Target, an RES domain-containing protein from Bacteroidota: MILYHLDKWKYKEVWPPEGSLFADGRWNKPGQWVIYASPTISLAKLEILANESNLPVKRVCMTIEIAEKVDVFEVTQKDLPANWMEKPSPGSLIDYTKQFIESGSILMQVPSAQSYREQNYLINVRHPEFQKKVRLLDVSAEPFDIRLK

Starting nanobody, numbered sequentially along its chain: QVQLQESGGGLVQAGGSLTLSCAVSGLTFSKFSMGWFRQAPGKEREFVAAITRSGFLTYYTDSVKGRFTISRDNAKNTVFLQMNSLKPEDTAVYYCAAARQVILPARIRPEQYDYWGQGTQVTVSS

Folding the sequences together gives this model.
């Protein structure tokens, strides 16, 4: 399976990405080492656009390969509180990431708040098989068109 | 079957230039990161330069920075090493290598590359 992670230009040589160690996300507290990834570059760009007040300066795209046979911790929309898409998101979403990490799964599938019929993924970087099952295939420039503002 | 074939080696005077080429067949070239390594007599094979499959990132060992340039042409299935300002210390057999993944500079070692060429001799005379 191929997933995409967009990051700031200054982090183009930082693998694994470290953003979740230092900042909250919808699904993580600081210190939970996860990579946010999307099945398409367009969904990954939509996620960035929704969280940035300004047009993003040039980003890098990390192309990630996930091994074919991995356990997936699935979170479906029916499992979530009605306000799960709000900003700020409900703190109970962090409990799913705690369960995910404790489950021994390498991958968590979550609904996208930006396209709720599509899914995003969290990758557990501290999983014992991360190095074996998660590969960085490429790093490339990912520009944002000025009309996206 | 995978083949990596280096060319462009030879004898050159110090301060001179050479361009090495590595033609690749038997794999989908655009899906591979490429590297150049070299081995001088009595020494271990050492990293010289690497390039990601898109060409976006390049890496160099410190002793060649500013003198050597790695590039690739995915349409021609070829990776290049432009070597300028050559020194006698650059004398070695040069190998191209291929790997399916990005290998970070701190971890670049020969064991991380899956396919290897047979090498081309570069000799820099003083």
């Amino acid at each position: 399976m191929i997933l995409y992670h967009l990051d700031k230009w200054k982090y183009k040589e930082v693998w694994p990405p470290e953003g979740s160690l230092f900042a909250d996300g919808r699904w993580n507290k600081p210190g939970q080492w996860v990579i946010y990834a999307s099945p398409t570059i367009s969904l990954a760009k939509l996620e960035i656009l929704a969280n940035e007040s300004n047009l993003p300066v040039k980003r890098v795209c990390m192309t990630i390969e996930i091994a074919e046979k991995v356990d997936v911790f699935e979170v479906t929309q029916k499992d979530l509180p009605a306000n799960w898409m709000e900003k700020p998101s409900p703190g109970s979403l962090i409990d799913y990431t705690k369960q995910f990490i404790e489950s021994g799964s390498i991958l968590m599938q979550v609904p996208s708040a930006q396209s709720y019929r599509e899914q995003n993924y969290l990758i557990n970087v501290r999983h014992p098989e991360f190095q074996k099952k998660v590969r960085l295939l490429d790093v490339s420039a990912e520009p944002f068109d000025i009309r996206l503002k | 079957q995978v083949q990596l074939q280096e060319s462009g080696g030879g004898l050159v005077q110090a301060g001179g230039s050479l361009t090495l080429s590595c033609a690749v067949s038997g794999l989908t070239f655009s899906k591979f990161s490429m590297g150049w390594f070299r081995q001088a007599p009595g020494k271990e094979r050492e990293f010289v330069a690497a390039i990601t499959r898109s060409g976006f990132l390049t890496y160099y060992t410190d002793s060649v920075k500013g003198r050597f340039t790695i590039s690739r042409d995915n349409a021609k299935n070829t990776v290049f090493l432009q070597m300028n300002s050559l020194k006698p210390e650059d004398t070695a057999v040069y190998y191209c290598a291929a790997a399916r993944q990005v290998i970070l500079p701190a971890r670049i070692r020969p064991e991380q590359y899956d396919y290897w060429g047979q090498g081309t001799q570069v000799t820099v005379s003083s």

All structures and changes in binding described here are computed predictions, and none has been checked by measurement.

## Trial 1: S54Q

Predicted binding after S54Q, in the binder's CDR2, is weaker. In the starting design, which serves as the first reference, S54 hydrogen-bonds to the target's D138 and to the backbone of its V139. The variant cannot be placed on the target with confidence, so its contacts are unknown. Glutamine can also form hydrogen bonds, but it is probably too long for a position this close to the target's strand. The reference stays.

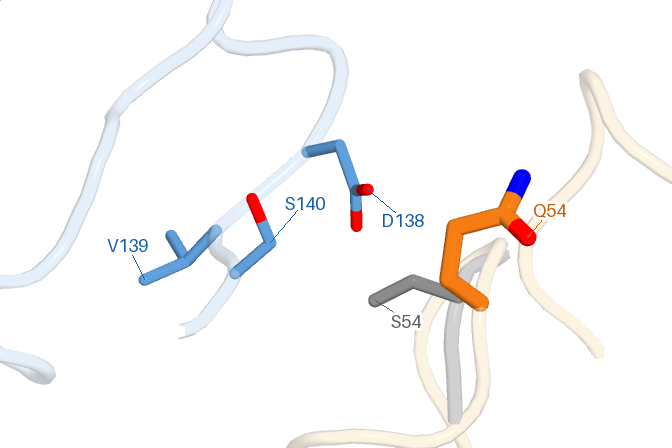
S54Q laid onto the earlier design's pose, with the old side chain in gray, the new one in orange and the target's D138, V139 and S140 in blue. Dashes in these pictures mark polar contacts in a single prediction; the discussion ignores those that don't recur across predictions.

## Trial 2: L57E and R100K

With L57E in CDR2 and R100K in CDR3, the binder is expected to hold the target more loosely than the reference does. L57 rests against the target's K12, E13 and V139, while R100 forms a salt bridge with its E65. No reliable pose emerges for the variant. Glutamate would trade a hydrophobic surface for a negative charge near E13, and lysine keeps arginine's charge but has less reach. Either could be responsible, and neither is kept.

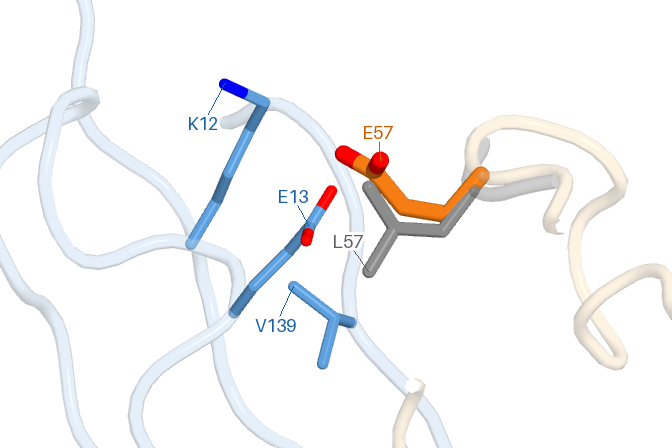
L57E laid onto the earlier design's pose, beside the target's K12, E13 and V139.

## Trial 3: A106P

After A106P in CDR3, the binder shows a predicted gain in affinity over the reference. Neither alanine nor proline makes lasting contact with the target, and the hydrogen bond from the binder's S54 to the target's V139 backbone drops out, so the contacts do not explain the gain. Proline restricts backbone rotation and may steady the loop. This design becomes the reference.

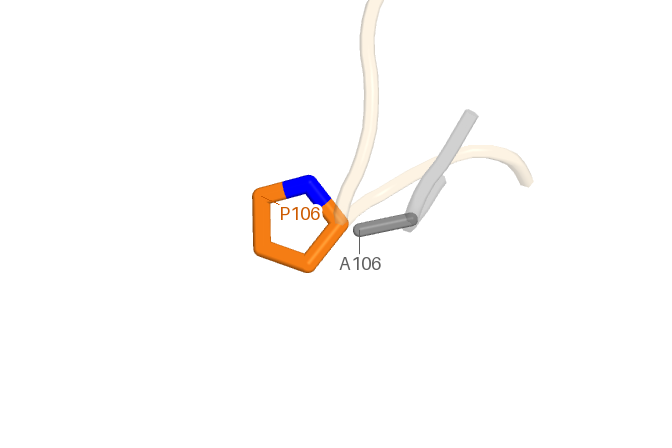
A106P, with no target residue near enough to be drawn.

## Trial 4: R107Q

Computed binding after R107Q, the next position in CDR3, is about the same. Neither side chain touches the target consistently, which fits the small consequence of removing this positive charge. The reference keeps its arginine.

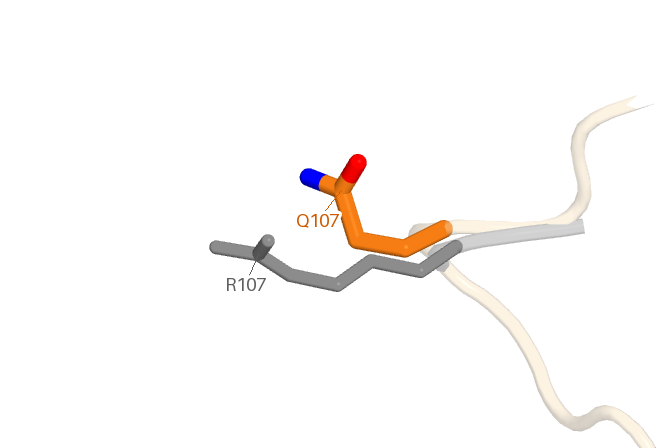
R107Q, with no target residue within drawing range.

## Trial 5: K31E and R107Q

When K31E in CDR1 accompanies R107Q, the binder is predicted to hold on more tightly than the reference. Since R107Q alone makes little difference, the gain points to K31E, either by itself or in combination. Neither position has a stable target contact before or after. Both replacements make the binder's net charge more negative, but a longer-range electrostatic benefit is only a guess. Both pass into the new reference.

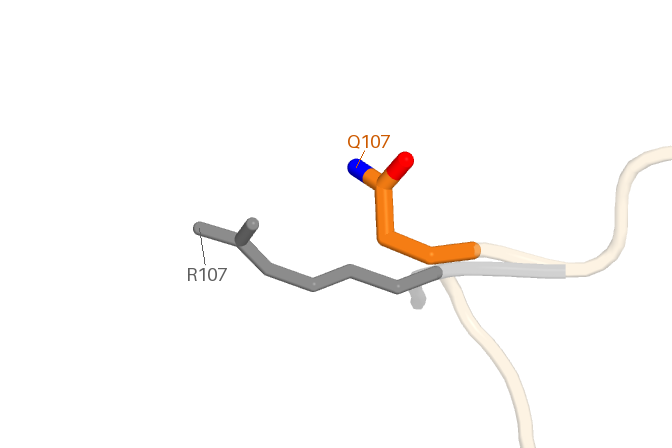
R107Q, with no target residue close enough to appear.

## Trial 6: S54W and R100H

S54W together with R100H brings a large predicted loss in affinity. In the reference, S54 again bonds to both D138 and the V139 backbone of the target, and R100 now lies near the like charge of the target's R135. The variant has no dependable pose. Histidine might ease that repulsion, but it is shorter and mostly uncharged, a poor partner for the target's E65. Tryptophan is probably far too bulky for the serine's place. Their effects cannot be separated, and both are discarded.

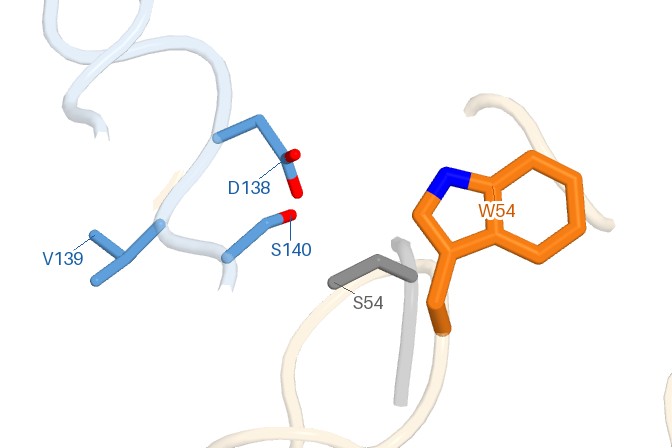
S54W beside the target's D138, V139 and S140.

## Trial 7: F29S and T52N

Modelled binding after F29S in CDR1 and T52N in CDR2 is stronger. Position 29 stays clear of the interface. T52 only grazes the target's D138 and V139, whereas N52 hydrogen-bonds to D138 and the V139 backbone, presumably because its amide reaches a little farther.

Neighboring contacts shift too. The backbones of the binder's R53 and S54 gain hydrogen bonds to D138, and its Y59 gains one to the target's E13, while R53 gives up its salt bridge to D138 and L57 leaves E13. The richer network makes T52N the likelier cause, although it is not tested alone. The reference takes on both replacements.

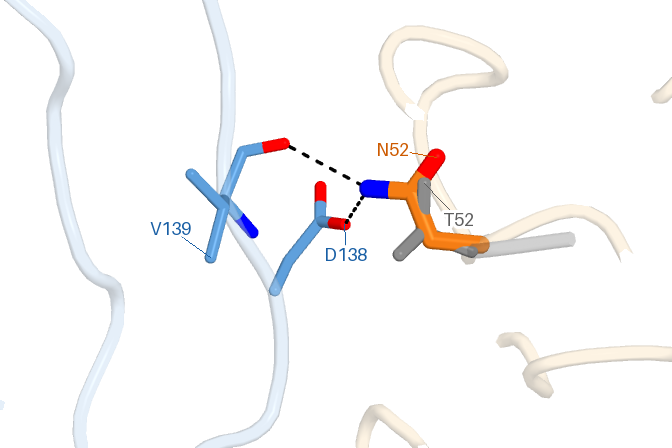
T52N beside the target's D138 and V139.

## Trial 8: V102Y and L104I

With V102Y and L104I in CDR3, the binder is expected to grip the target far more loosely than the reference does. V102 lies against the target's L136, and their backbones share a hydrogen bond, while L104 leans on the target's E13. The variant's placement is uncertain. A large ring at 102 may push the backbones apart, and isoleucine's branch near the main chain could also disturb the loop. Neither is carried forward.

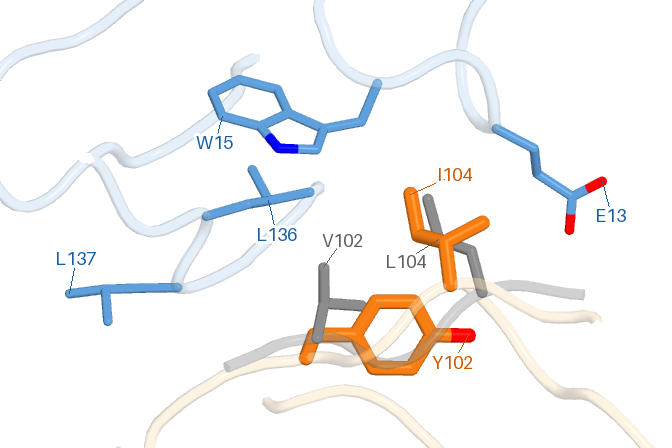
V102Y and L104I with the target's E13, W15, L136 and L137.

## Trial 9: I103P

After I103P in CDR3, computed affinity rises above that of the reference. Position 103 makes no persistent target contact with either side chain, but nearby the binder's V102 now also meets the target's L137, and its P105 settles against E13. The proline plausibly helps by shaping the loop so that its neighbors fit better. It joins the reference.

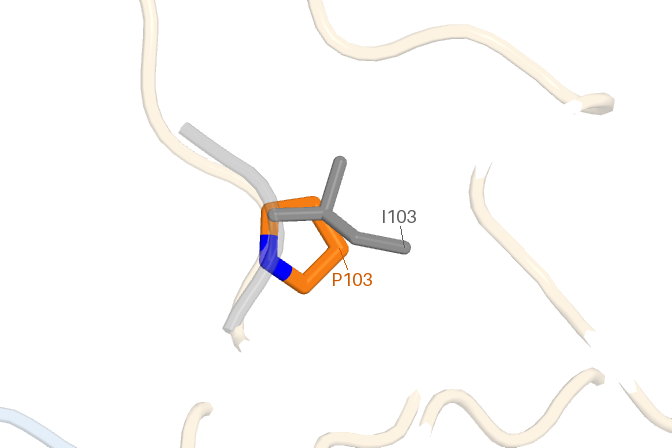
I103P, with no target residue near enough to be shown.

## Trial 10: F56I

Predicted binding after F56I in CDR2 is weaker. The phenylalanine spans the target's W9, K12, V60, V139, S140 and A141. Isoleucine retains W9, V139 and S140 but misses the rest. Elsewhere, the binder's S54 picks up contact with S140 and L57 with E13, while L104 and P105 slip off E13. Hydrophobic character alone seems insufficient here, since the smaller, branched side chain covers less of the patch than the flat ring. F56 is retained.

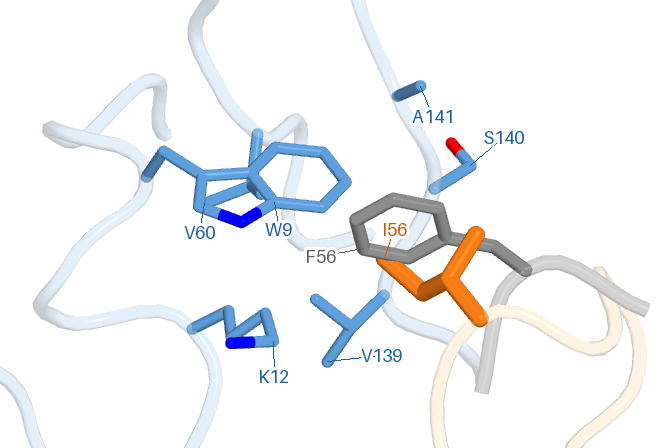
F56I among the target's W9, K12, V60, V139, S140 and A141.

## Trial 11: S54E and V102F

With S54E and V102F, the binder is modelled as holding on much more loosely than the reference. S54 is hydrogen-bonded to the target's D138 and V139, and V102 lies along its L136, L137 and D138. The variant yields no trustworthy pose. Glutamate would bring extra length and a repelling charge toward D138, and phenylalanine, like tyrosine earlier, may crowd the backbone pairing with L136. The loss cannot be assigned to either alone, and the reference stands.

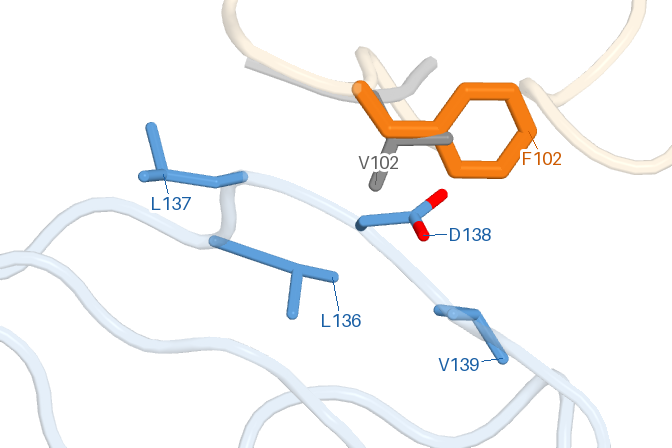
V102F beside the target's L136, L137, D138 and V139.

## Trial 12: L104R

After L104R in CDR3, predicted affinity falls far below that of the reference. Leucine rests on the target's E13, and although arginine could in principle pair with that acid, it lies against W15 instead. The binder's V102 also loses L137, and P105 loses E13. The long, charged side chain appears to unsettle the loop's fit, so leucine stays.

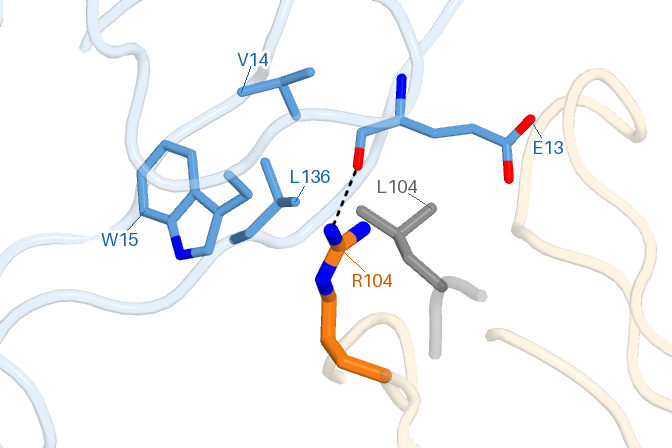
L104R near the target's E13, V14, W15 and L136.

## Trial 13: R53F and S54L

Computed binding after R53F and S54L in CDR2 is much weaker. R53 lies against the target's L137 and D138 and bonds to D138 through its backbone, while S54 bonds to D138 and the V139 backbone. No convincing pose is found for the variant. Leucine has no hydroxyl to offer, and together the replacements put hydrophobic bulk beside an aspartate that likely prefers polar partners. Both are dropped.

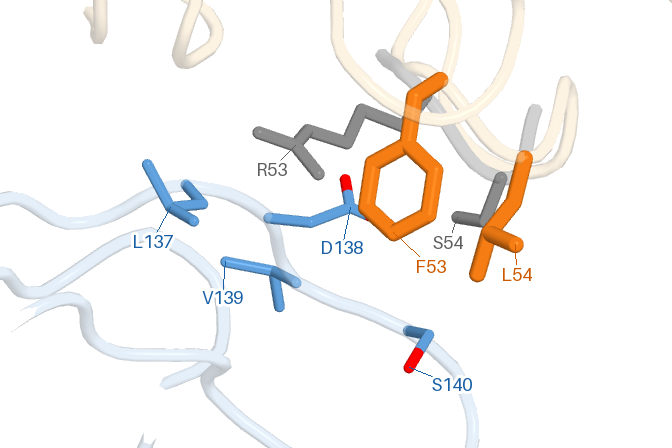
R53F and S54L laid onto the earlier design's pose, beside the target's L137, D138, V139 and S140.

## Trial 14: G55E and Q112K

With G55E in CDR2 and Q112K in CDR3, the binder is expected to hold the target more tightly than the reference does. Neither position engages the target steadily, before or after. The contacts leave the gain unexplained, and it cannot be credited to either replacement alone. The pair enters the reference.

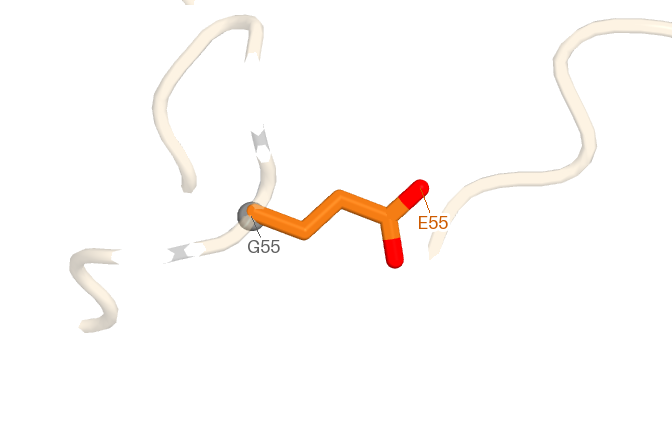
G55E, with no target residue close enough to be drawn.

## Trial 15: S54Y and Y59N

S54Y with Y59N in CDR2 gives a steep predicted drop in affinity. Besides its hydrogen bonds to the target's D138 and V139, S54 now touches S140, and Y59 both rests on and hydrogen-bonds to the target's E13. The variant cannot be positioned reliably. Tyrosine at 54 keeps a hydroxyl but probably carries it too far out, while asparagine at 59 may fall short of E13. The reference is unchanged.

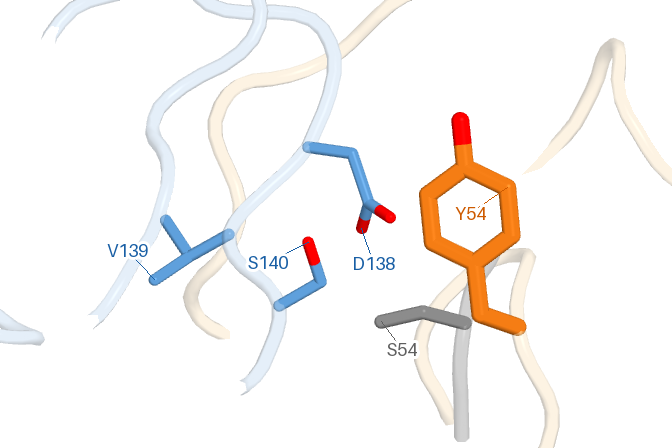
S54Y laid onto the earlier design's pose, beside the target's D138, V139 and S140.

## What the predictions favor

The best design comes from trial 14 and carries F29S, K31E, T52N, G55E, I103P, A106P, R107Q and Q112K. It is predicted to bind far better than the starting design, with a confidently modelled interface.

Final sequence: QVQLQESGGGLVQAGGSLTLSCAVSGLTSSEFSMGWFRQAPGKEREFVAAINRSEFLTYYTDSVKGRFTISRDNAKNTVFLQMNSLKPEDTAVYYCAAARQVPLPPQIRPEKYDYWGQGTQVTVSS

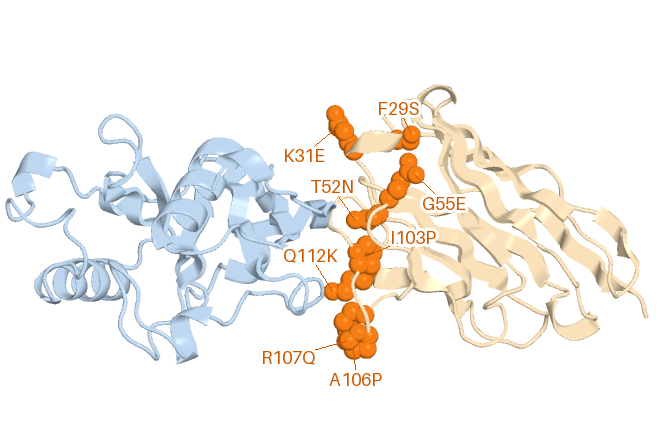
The whole final complex, with the target in pale blue, the binder in pale orange and the side chains that differ from the start as orange spheres.

The predictions favor a close fit along the target's strand from R135 to A141. In CDR2, this means small polar side chains at 52 and 54, asparagine and serine, bonding to the target's D138 and V139 backbone, with the binder's R53 alongside. Position 56 suits an aromatic ring that covers the patch from the target's W9 and K12 to V139 and A141. Leucine at 57 and tyrosine at 59 complete the contact with the target's K12 and E13, though neither is varied alone.

In CDR3, the favored design keeps R100 paired with the target's E65, Q101 against R135, a compact V102 bonded backbone to backbone with L136, and L104 and P105 against E13. Prolines at 103 and 106 each improve predicted binding without steady contact, perhaps by shaping the loop.

The predictions argue against isoleucine at 56, arginine at 104 and anything longer or bulkier than serine at 54, although only glutamine is tested there alone. Aromatic rings at 102 and substitutes for R100 are also disfavored, with less certainty because they appear only alongside other replacements.